# Refining an antibody against a DUF1488 protein

Our target was a DUF1488 domain-containing protein from Gammaproteobacteria: MNNEYRGMSVSAIKELVKNTDKNIVAIAKPYCGSFLQGQGYILNIVDGDQVFIVASYRSNMKLYKRADALLNDAHDMGLTSVRFDFEPNEN

Our starting binder was an antibody Fv: VH: QVQLVQSGAEVRKPGASVKVSCKASGDTFTNVIISWVRQAPGQGLEWMGSILPDEGKTAYAQKFQGRVTITADESTSTAYMELSSLRSEDTAIYYCARHNDLDGSDASWGKGTLVTVSS VL: DIQMTQSPSTLSASIGDRVTITCRASEGISNWLAWYQQKPGKAPKLLIYKATNLQSGAPSRFSGSGSGTDFTLTISSLQPDDFATYYCQQQLKAPVTFGGGTKLEIK

Structure prediction before any mutation:
Amino acid sequence: MNNEYRGMSVSAIKELVKNTDKNIVAIAKPYCGSFLQGQGYILNIVDGDQVFIVASYRSNMKLYKRADALLNDAHDMGLTSVRFDFEPNEN
Amino acid sequence: QVQLVQSGAEVRKPGASVKVSCKASGDTFTNVIISWVRQAPGQGLEWMGSILPDEGKTAYAQKFQGRVTITADESTSTAYMELSSLRSEDTAIYYCARHNDLDGSDASWGKGTLVTVSS
Amino acid sequence: DIQMTQSPSTLSASIGDRVTITCRASEGISNWLAWYQQKPGKAPKLLIYKATNLQSGAPSRFSGSGSGTDFTLTISSLQPDDFATYYCQQQLKAPVTFGGGTKLEIK
């Protein structure tokens, strides 16, 4: 697995989306946090060959525990759609 | 860098309880996991349990389930670990530690609290 | 429970040596592995988080590698300050578990 994510803030992604004519693809993927944080979703922003992860002010990755929070950030970034990828949860 | 100040050494008899405190200075308990880890003389590190204060969520090692209670008071930035029904095997240094709740970065450890259980 | 097998338990090395310490998990832990350094009478200190990330303030001669079940801590050129006991810790699942430790001694 490639763990070389580039974190981008919501505001930085908003500027990226505003300033490009290209298709920006947003993909929500399951993320299994550490032993107490539990499971949630991370939001990937795909711009051509580059993949960014939506970041928070204290981490280079924002973990969404609720879908509405993820969708609110996506809307604020100017995205028109988000694809939810449901990875198999089998071992 | 966050500093964790633990309460002082304790001596107890078997069957008693002990409550150890861990106060963070220079930071709050937001976006962190607080863990309690003990180390018996000459032994390795043993996780007892943790708390995610933002959600009030706890996890405990099965070995201590029913004897350990971990709490946090965000208004005072203080975590507590209470261990009941003490045995001589519980003699150890008890550490609190905190780290970022999403990636495990920026871990800080208290200096430890020696708890001695002797008859 | 996820068991962490750390090897070697004791390692003798000279200043300037390249040192490797390994940690094996009994089941996959992705990259949820931390490395700590502990000196006698002191609390552990974080060196590496999420398998490969050097903690801010840790010396750049430390590096971590691996994912899944097999992990390595490397010291590129051993310094006098590096003689200590090293522990790995998995943070994926409760109960959180530590390796048994590797005592790094001066040869």
């Amino acid at each position: 697995m490639n763990n070389e994510y580039r974190g981008m803030s919501v505001s930085a992604i908003k500027e990226l989306v505003k300033n490009t004519d290209k298709n920006i693809v947003a993909i929500a993927k399951p993320y299994c946090g550490s032993f107490l944080q539990g499971q949630g979703y991370i939001l990937n922003i795909v711009d051509g060959d580059q993949v960014f992860i939506v970041a928070s002010y204290r981490s280079n990755m924002k973990l969404y525990k609720r879908a509405d929070a993820l969708l609110n950030d996506a809307h604020d970034m100017g995205l028109t759609s988000v694809r939810f990828d449901f990875e198999p949860n089998e071992n | 860098q966050v500093q964790l100040v633990q309460s002082g050494a304790e001596v107890r008899k078997p069957g008693a309880s002990v409550k150890v405190s861990c106060k963070a200075s220079g930071d709050t308990f937001t976006n962190v996991i607080i863990s309690w880890v003990r180390q018996a003389p000459g032994q390795g590190l043993e996780w007892m349990g943790s708390i995610l204060p933002d959600e009030g969520k706890t996890a405990y090692a099965q070995k201590f389930q029913g004897r350990v209670t971990i709490t946090a008071d965000e208004s005072t930035s203080t975590a507590y670990m209470e261990l009941s029904s003490l045995r001589s095997e519980d003699t150890a240094i008890y550490y609190c530690a905190r780290h970022n709740d999403l990636d495990g970065s920026d871990a800080s450890w208290g200096k430890g609290t020696l708890v001695t259980v002797s008859s | 429970d996820i068991q962490m097998t750390q090897s070697p338990s004791t390692l003798s090395a000279s200043i300037g040596d390249r040192v490797t310490i390994t940690c094996r998990a009994s089941e996959g832990i992705s990259n949820w592995l931390a490395w700590y350094q502990q000196k006698p009478g002191k609390a552990p200190k974080l060196l590496i988080y999420k398998a490969t990330n050097l903690q801010s303030g840790a010396p750049s001669r430390f590096s971590g590698s691996g994912s899944g079940t097999d992990f390595t801590l490397t010291i590129s050129s051993l310094q006098p300050d590096d003689f200590a006991t090293y522990y790995c810790q998995q943070q994926l699942k409760a109960p959180v578990t530590f390796g048994g430790g590797t005592k790094l001694e001066i040869k």

I'll mark heavy- and light-chain residues H: and L:, leave target residues unprefixed, and number each chain sequentially. Every structure and binding outcome here was computed rather than measured.

The site centred on helical Phe35, Leu36 and Gln37, with nearby loops carrying Arg58, Leu63 and Lys65. Both antibody chains surrounded Phe35, while H:Glu55 formed a salt bridge with Lys65. Each mutant was built from, and compared with, the best design so far, the incumbent.

## H:S50Y

We began at H:Ser50, a small framework residue resting against Phe35, which became tyrosine. Introduced into this binder, H:S50Y was a predicted setback for binding. No reliable pose emerged, so I can only suggest that there was too little room for another ring.

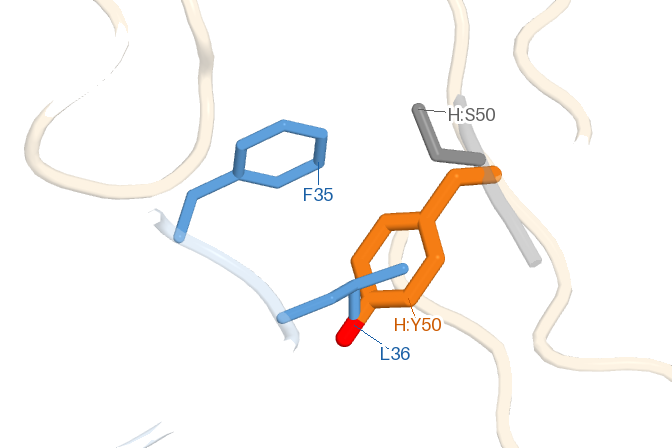
H:S50Y overlaid on the earlier pose near Phe35 and Leu36, with the old side chain gray, the new one orange and target residues blue. Dashes in these pictures mark polar contacts in a single prediction; the text follows the consensus of the predictions, so the two can differ.

## H:S50V and H:A59F

Here the same serine became valine, while H:Ala59, which touched Leu36, became phenylalanine. What the pair produced was weaker predicted binding. The complex could not be placed confidently. Crowding was again plausible, but either mutation could have been responsible.

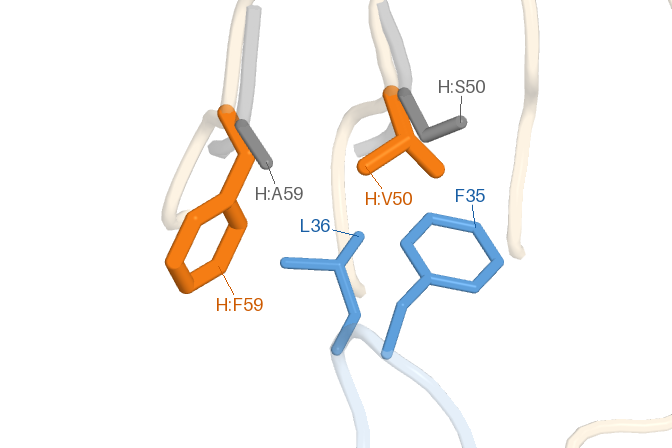
H:S50V and H:A59F overlaid on the earlier pose, beside Phe35 and Leu36.

## H:N31L and H:L102Y

H:Asn31 in CDR-H1, which grazed Arg58, became leucine, and H:Leu102 in CDR-H3, which lay against Gln37 and Leu63, became tyrosine. In the model, this appeared to leave the antibody no better or worse at binding. The leucine leaned on Arg58 and the tyrosine met Tyr5 instead, perhaps an even exchange. The starting design stayed.

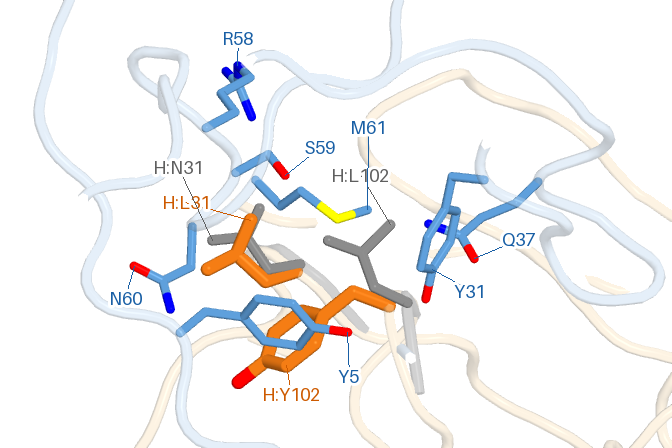
H:N31L and H:L102Y near Tyr5, Gln37 and Arg58, with the old binder overlaid on the new pose.

## H:L52Y

Now consider H:Leu52 in CDR-H2, which touched Leu36 and became tyrosine. Predicted binding was far better than the incumbent's, and this mutant took over.

The tyrosine hydrogen-bonded to the Phe35 backbone and lay against Gly38. The pose also shifted: H:Glu55 packed against Lys65, H:Ala59 reached Phe35, and H:Asn100 hydrogen-bonded to Arg58. Meanwhile H:Leu102 left Gln37 and Leu63, and L:Trp32 left Gly33. Tyrosine probably suited this spot because its ring could lie close to glycine while its hydroxyl engaged exposed backbone.

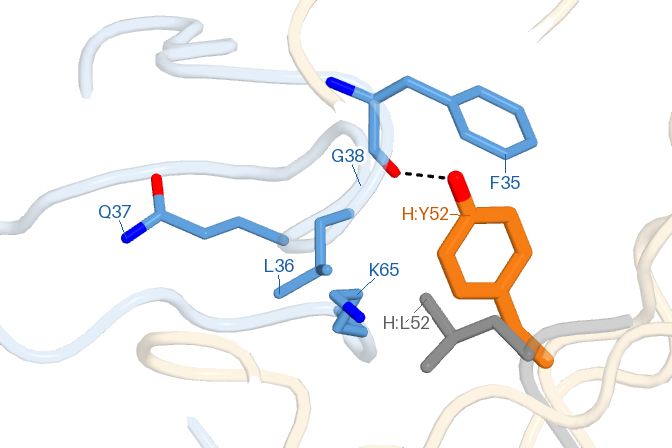
H:L52Y among Phe35, Leu36 and Gly38, with the old binder overlaid on the new pose.

## H:E55Q

H:Glu55, now resting on Lys65, became its uncharged counterpart, glutamine. In this binder, the mutation was predicted to be neutral, and it was not kept. Glutamine preserved the packing and added a hydrogen bond to the Lys65 backbone, possibly offsetting the lost electrostatic attraction.

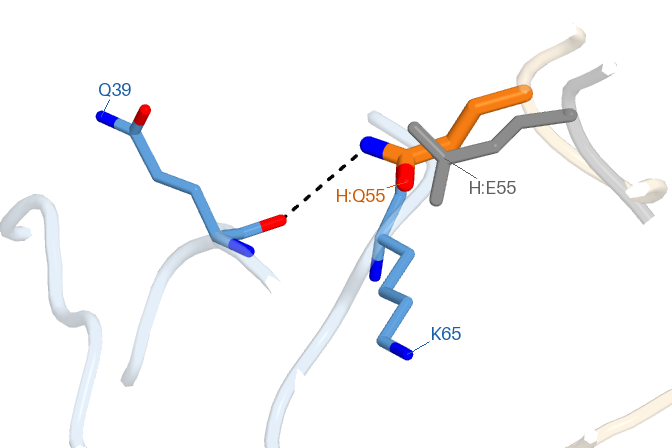
H:E55Q beside Gln39 and Lys65.

## L:L92I and L:V96I

Two CDR-L3 residues became isoleucine. L:Leu92 had touched Ser34 and shared a backbone hydrogen bond with Phe35, against which L:Val96 packed. The result was essentially unaltered computed binding, so the incumbent stayed. All those contacts survived, as you might expect from swaps among similar aliphatic side chains.

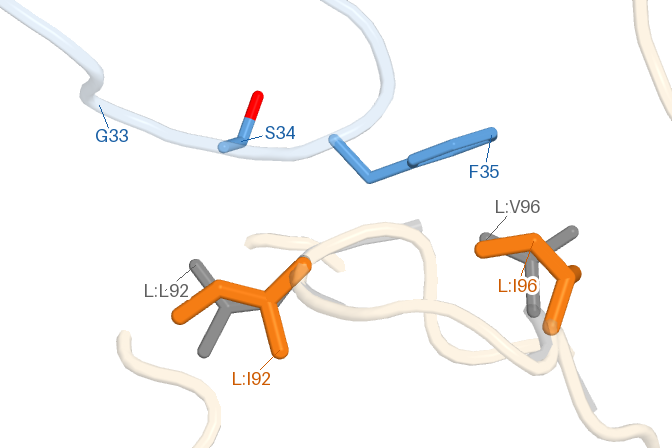
L:L92I and L:V96I around Gly33, Ser34 and Phe35.

## H:D101F and H:G104E

In CDR-H3, H:Asp101, salt-bridged to Arg58 and Lys65, became phenylalanine, and H:Gly104, which brushed Leu36, became glutamate. The modelled antibody appeared far worse at binding. There was no trustworthy pose to explain why. Replacing flexible glycine might have distorted the loop, but this mutant could not separate that from the change at H:101.

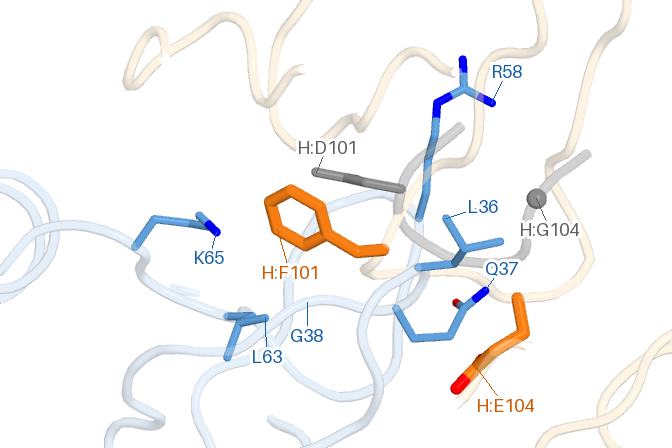
H:D101F and H:G104E near Leu36, Arg58 and Lys65.

## H:N31E and H:E55N

H:Asn31, by now packed against Arg58, became glutamate, while H:Glu55, against Lys65, became asparagine. Binding was expected to be better than the incumbent's, and both mutations were carried forward.

H:Glu31 hydrogen-bonded to Ser56, and H:Asn55 both touched Lys65 and hydrogen-bonded to its backbone. H:Tyr52 gained packing with Phe35, and H:Asp54 with Lys65, although Arg58 lost its salt bridge to H:Asp101 and its contact with H:Leu102. The new interactions presumably outweighed the losses, but neither mutation could claim the credit alone.

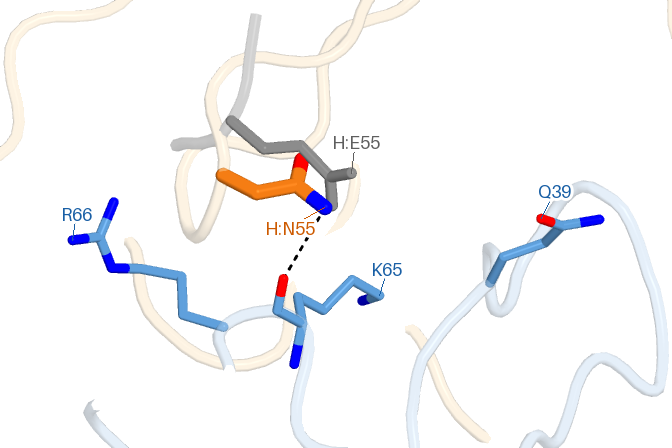
H:E55N beside Gln39, Lys65 and Arg66.

## L:L92I

L:Leu92, still touching Ser34 and bonded to Phe35, became isoleucine on its own. Introduced into the new incumbent, this was a neutral change for predicted binding and was left behind. Packing with Ser34 disappeared, as did that between H:Tyr52 and Phe35. The backbone hydrogen bond persisted, suggesting that it mattered more than the side chain's exact shape.

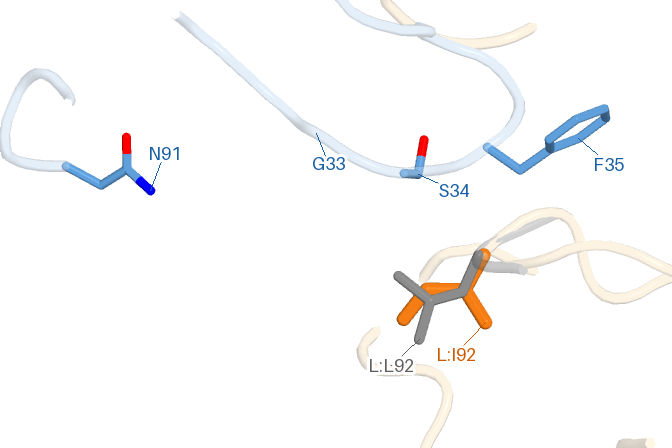
L:L92I with Gly33, Ser34 and Phe35.

## H:T30R and H:Y52R

Arginine replaced both H:Thr30, which had no stable partner, and H:Tyr52, which bonded to the Phe35 backbone and touched Phe35, Gly38 and Lys65. What these mutations produced was much weaker modelled binding.

H:Arg52 hydrogen-bonded to the backbones of Phe35 and Leu36 but sat near Lys65, while H:Arg30 approached Arg66. L:Trp32 picked up Gly33, yet H:Asp54 and H:Asn55 both lost Lys65. Repulsion between positive charges was the likely problem, though each arginine's share was unknown.

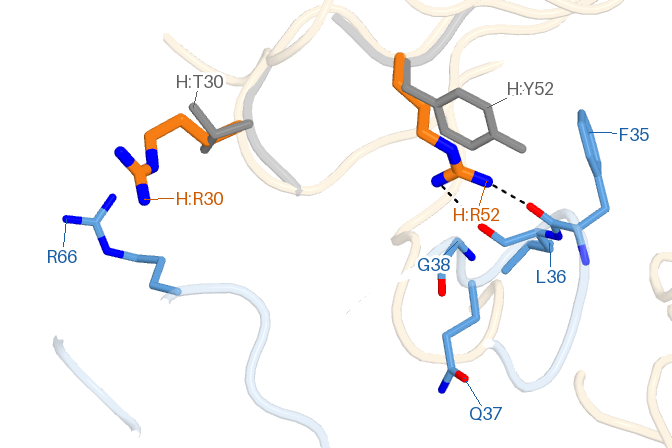
H:T30R and H:Y52R near Phe35, Leu36 and Arg66, with the old binder overlaid on the new pose.

## H:D103F

H:Asp103, in only glancing contact with Leu36, became phenylalanine. In the model, that appeared to leave the antibody far worse at binding. No dependable pose resulted, and so faint a contact hardly explained the loss. Perhaps the aspartate supported the shape of CDR-H3.

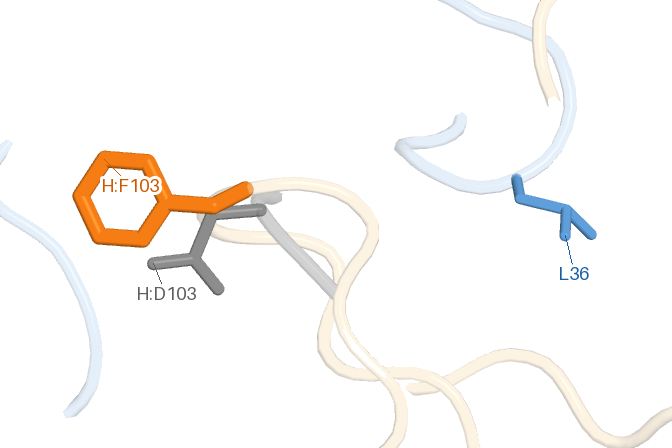
H:D103F beside Leu36.

## H:N55W

Tryptophan replaced H:Asn55, which held Lys65 through packing and a hydrogen bond to its backbone. Predicted binding fell below the incumbent's. The ring touched Gln39 and Lys65, but the hydrogen bond vanished, along with H:Asp54's contact with Lys65. Since glutamate, glutamine and asparagine had all been accommodated, this position seemed to prefer polarity to bulk.

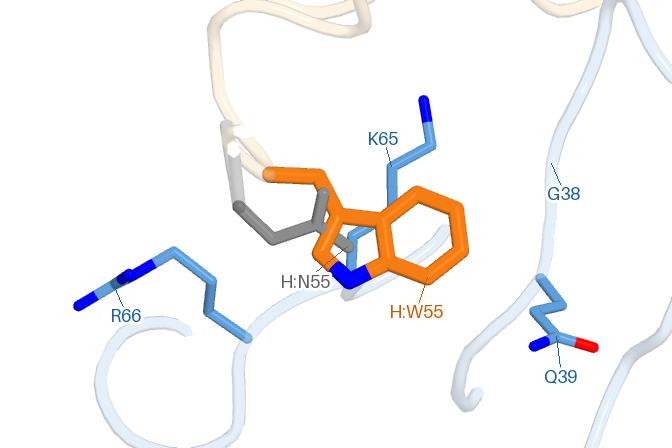
H:N55W near Gln39, Lys65 and Arg66.

## H:E31N and H:D101N

Two acids became asparagine. H:Glu31 had hydrogen-bonded to Ser56, while H:Asp101 had packed against Gln37, bonded to it backbone to backbone, and salt-bridged Lys65. Together, the mutations were a large setback for computed binding.

H:Asn31 merely skimmed Lys65, and H:Asn101 touched Leu36 and Gln37 without the former polar bonds. H:Asp54 and H:Asn55 also released Lys65. That widespread loss probably explained the result, but I can't assign it to either mutation.

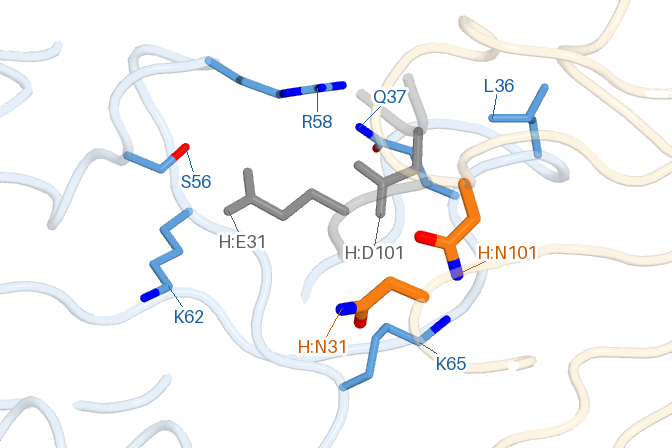
H:E31N and H:D101N among Leu36, Gln37, Ser56 and Lys65.

## L:W32F

In CDR-L1, L:Trp32 spanned Ser34, Leu36 and Gln37, and it became phenylalanine. This produced far weaker predicted binding. The smaller ring retained Ser34 and Gln37 but missed Leu36, and L:Leu92 lost Ser34. Apparently this surface needed the breadth of tryptophan's double ring.

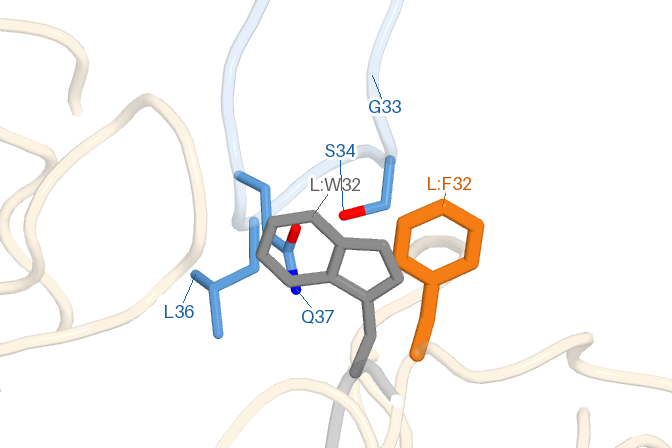
L:W32F against Ser34, Leu36 and Gln37.

## H:D101Y

H:Asp101, with its packing and backbone bond to Gln37 and its salt bridge to Lys65, became tyrosine. In the model, this appeared to leave the antibody better at binding, and the mutant became the incumbent.

Tyrosine kept the bond to Gln37, added one to the Leu63 backbone, and packed against Leu63 and Lys65. H:Tyr52 gained Gln37, while H:His99 lost Leu36. So negative charge was dispensable here, probably because packing and a new hydrogen bond replaced it. Phenylalanine lacked the hydroxyl and asparagine the reach, although both had been tested only alongside other mutations.

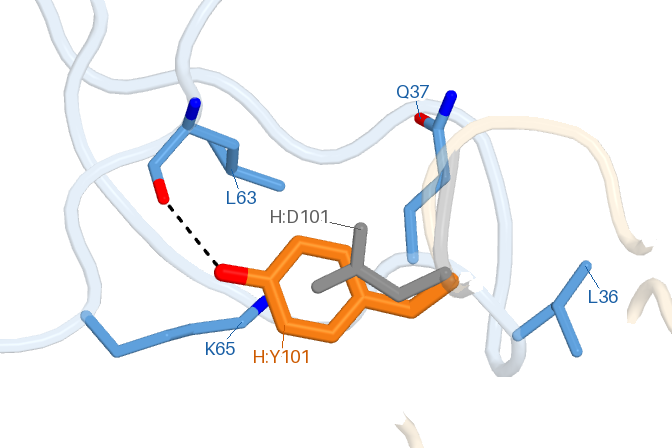
H:D101Y among Gln37, Leu63 and Lys65.

## What this target wanted

The best design carried H:N31E, H:L52Y, H:E55N and H:D101Y. Its interface was confidently modelled, and its predicted binding was far better than at the start.

Its sequence was: VH: QVQLVQSGAEVRKPGASVKVSCKASGDTFTEVIISWVRQAPGQGLEWMGSIYPDNGKTAYAQKFQGRVTITADESTSTAYMELSSLRSEDTAIYYCARHNYLDGSDASWGKGTLVTVSS VL: DIQMTQSPSTLSASIGDRVTITCRASEGISNWLAWYQQKPGKAPKLLIYKATNLQSGAPSRFSGSGSGTDFTLTISSLQPDDFATYYCQQQLKAPVTFGGGTKLEIK

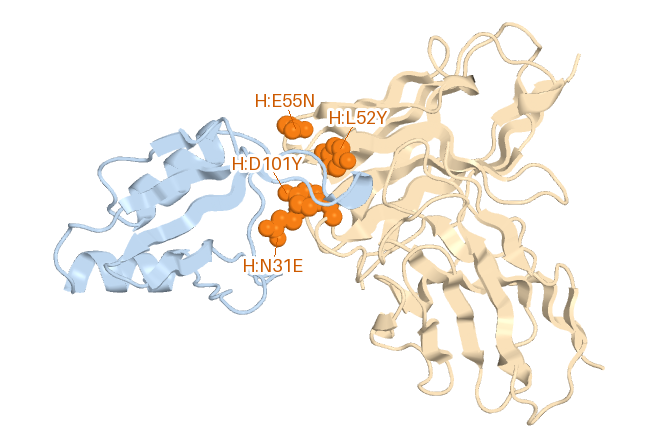
The final complex, with the target pale blue, the binder pale orange and the mutated side chains as orange spheres.

So what should you take away? The predictions favored enclosing Phe35 with H:Ile33, H:Trp47, H:Ser50, H:Ala59, L:Ala94 and L:Val96. They favored keeping the broad L:Trp32, and the backbone bonds from L:Gln91 and L:Leu92, with isoleucine tolerated at L:92 and L:96.

Around that core, they favored tyrosines at H:52 and H:101, each combining packing with a hydrogen bond to the target's backbone, and the polar pair H:Glu31 and H:Asn55, facing Ser56 and Lys65.

They disfavored large aromatics at H:50, H:55 and H:103 and a smaller ring at L:32. With less certainty, because the mutations came in pairs, they also argued against replacing H:Gly104 or bringing positive charge near Lys65 and Arg66.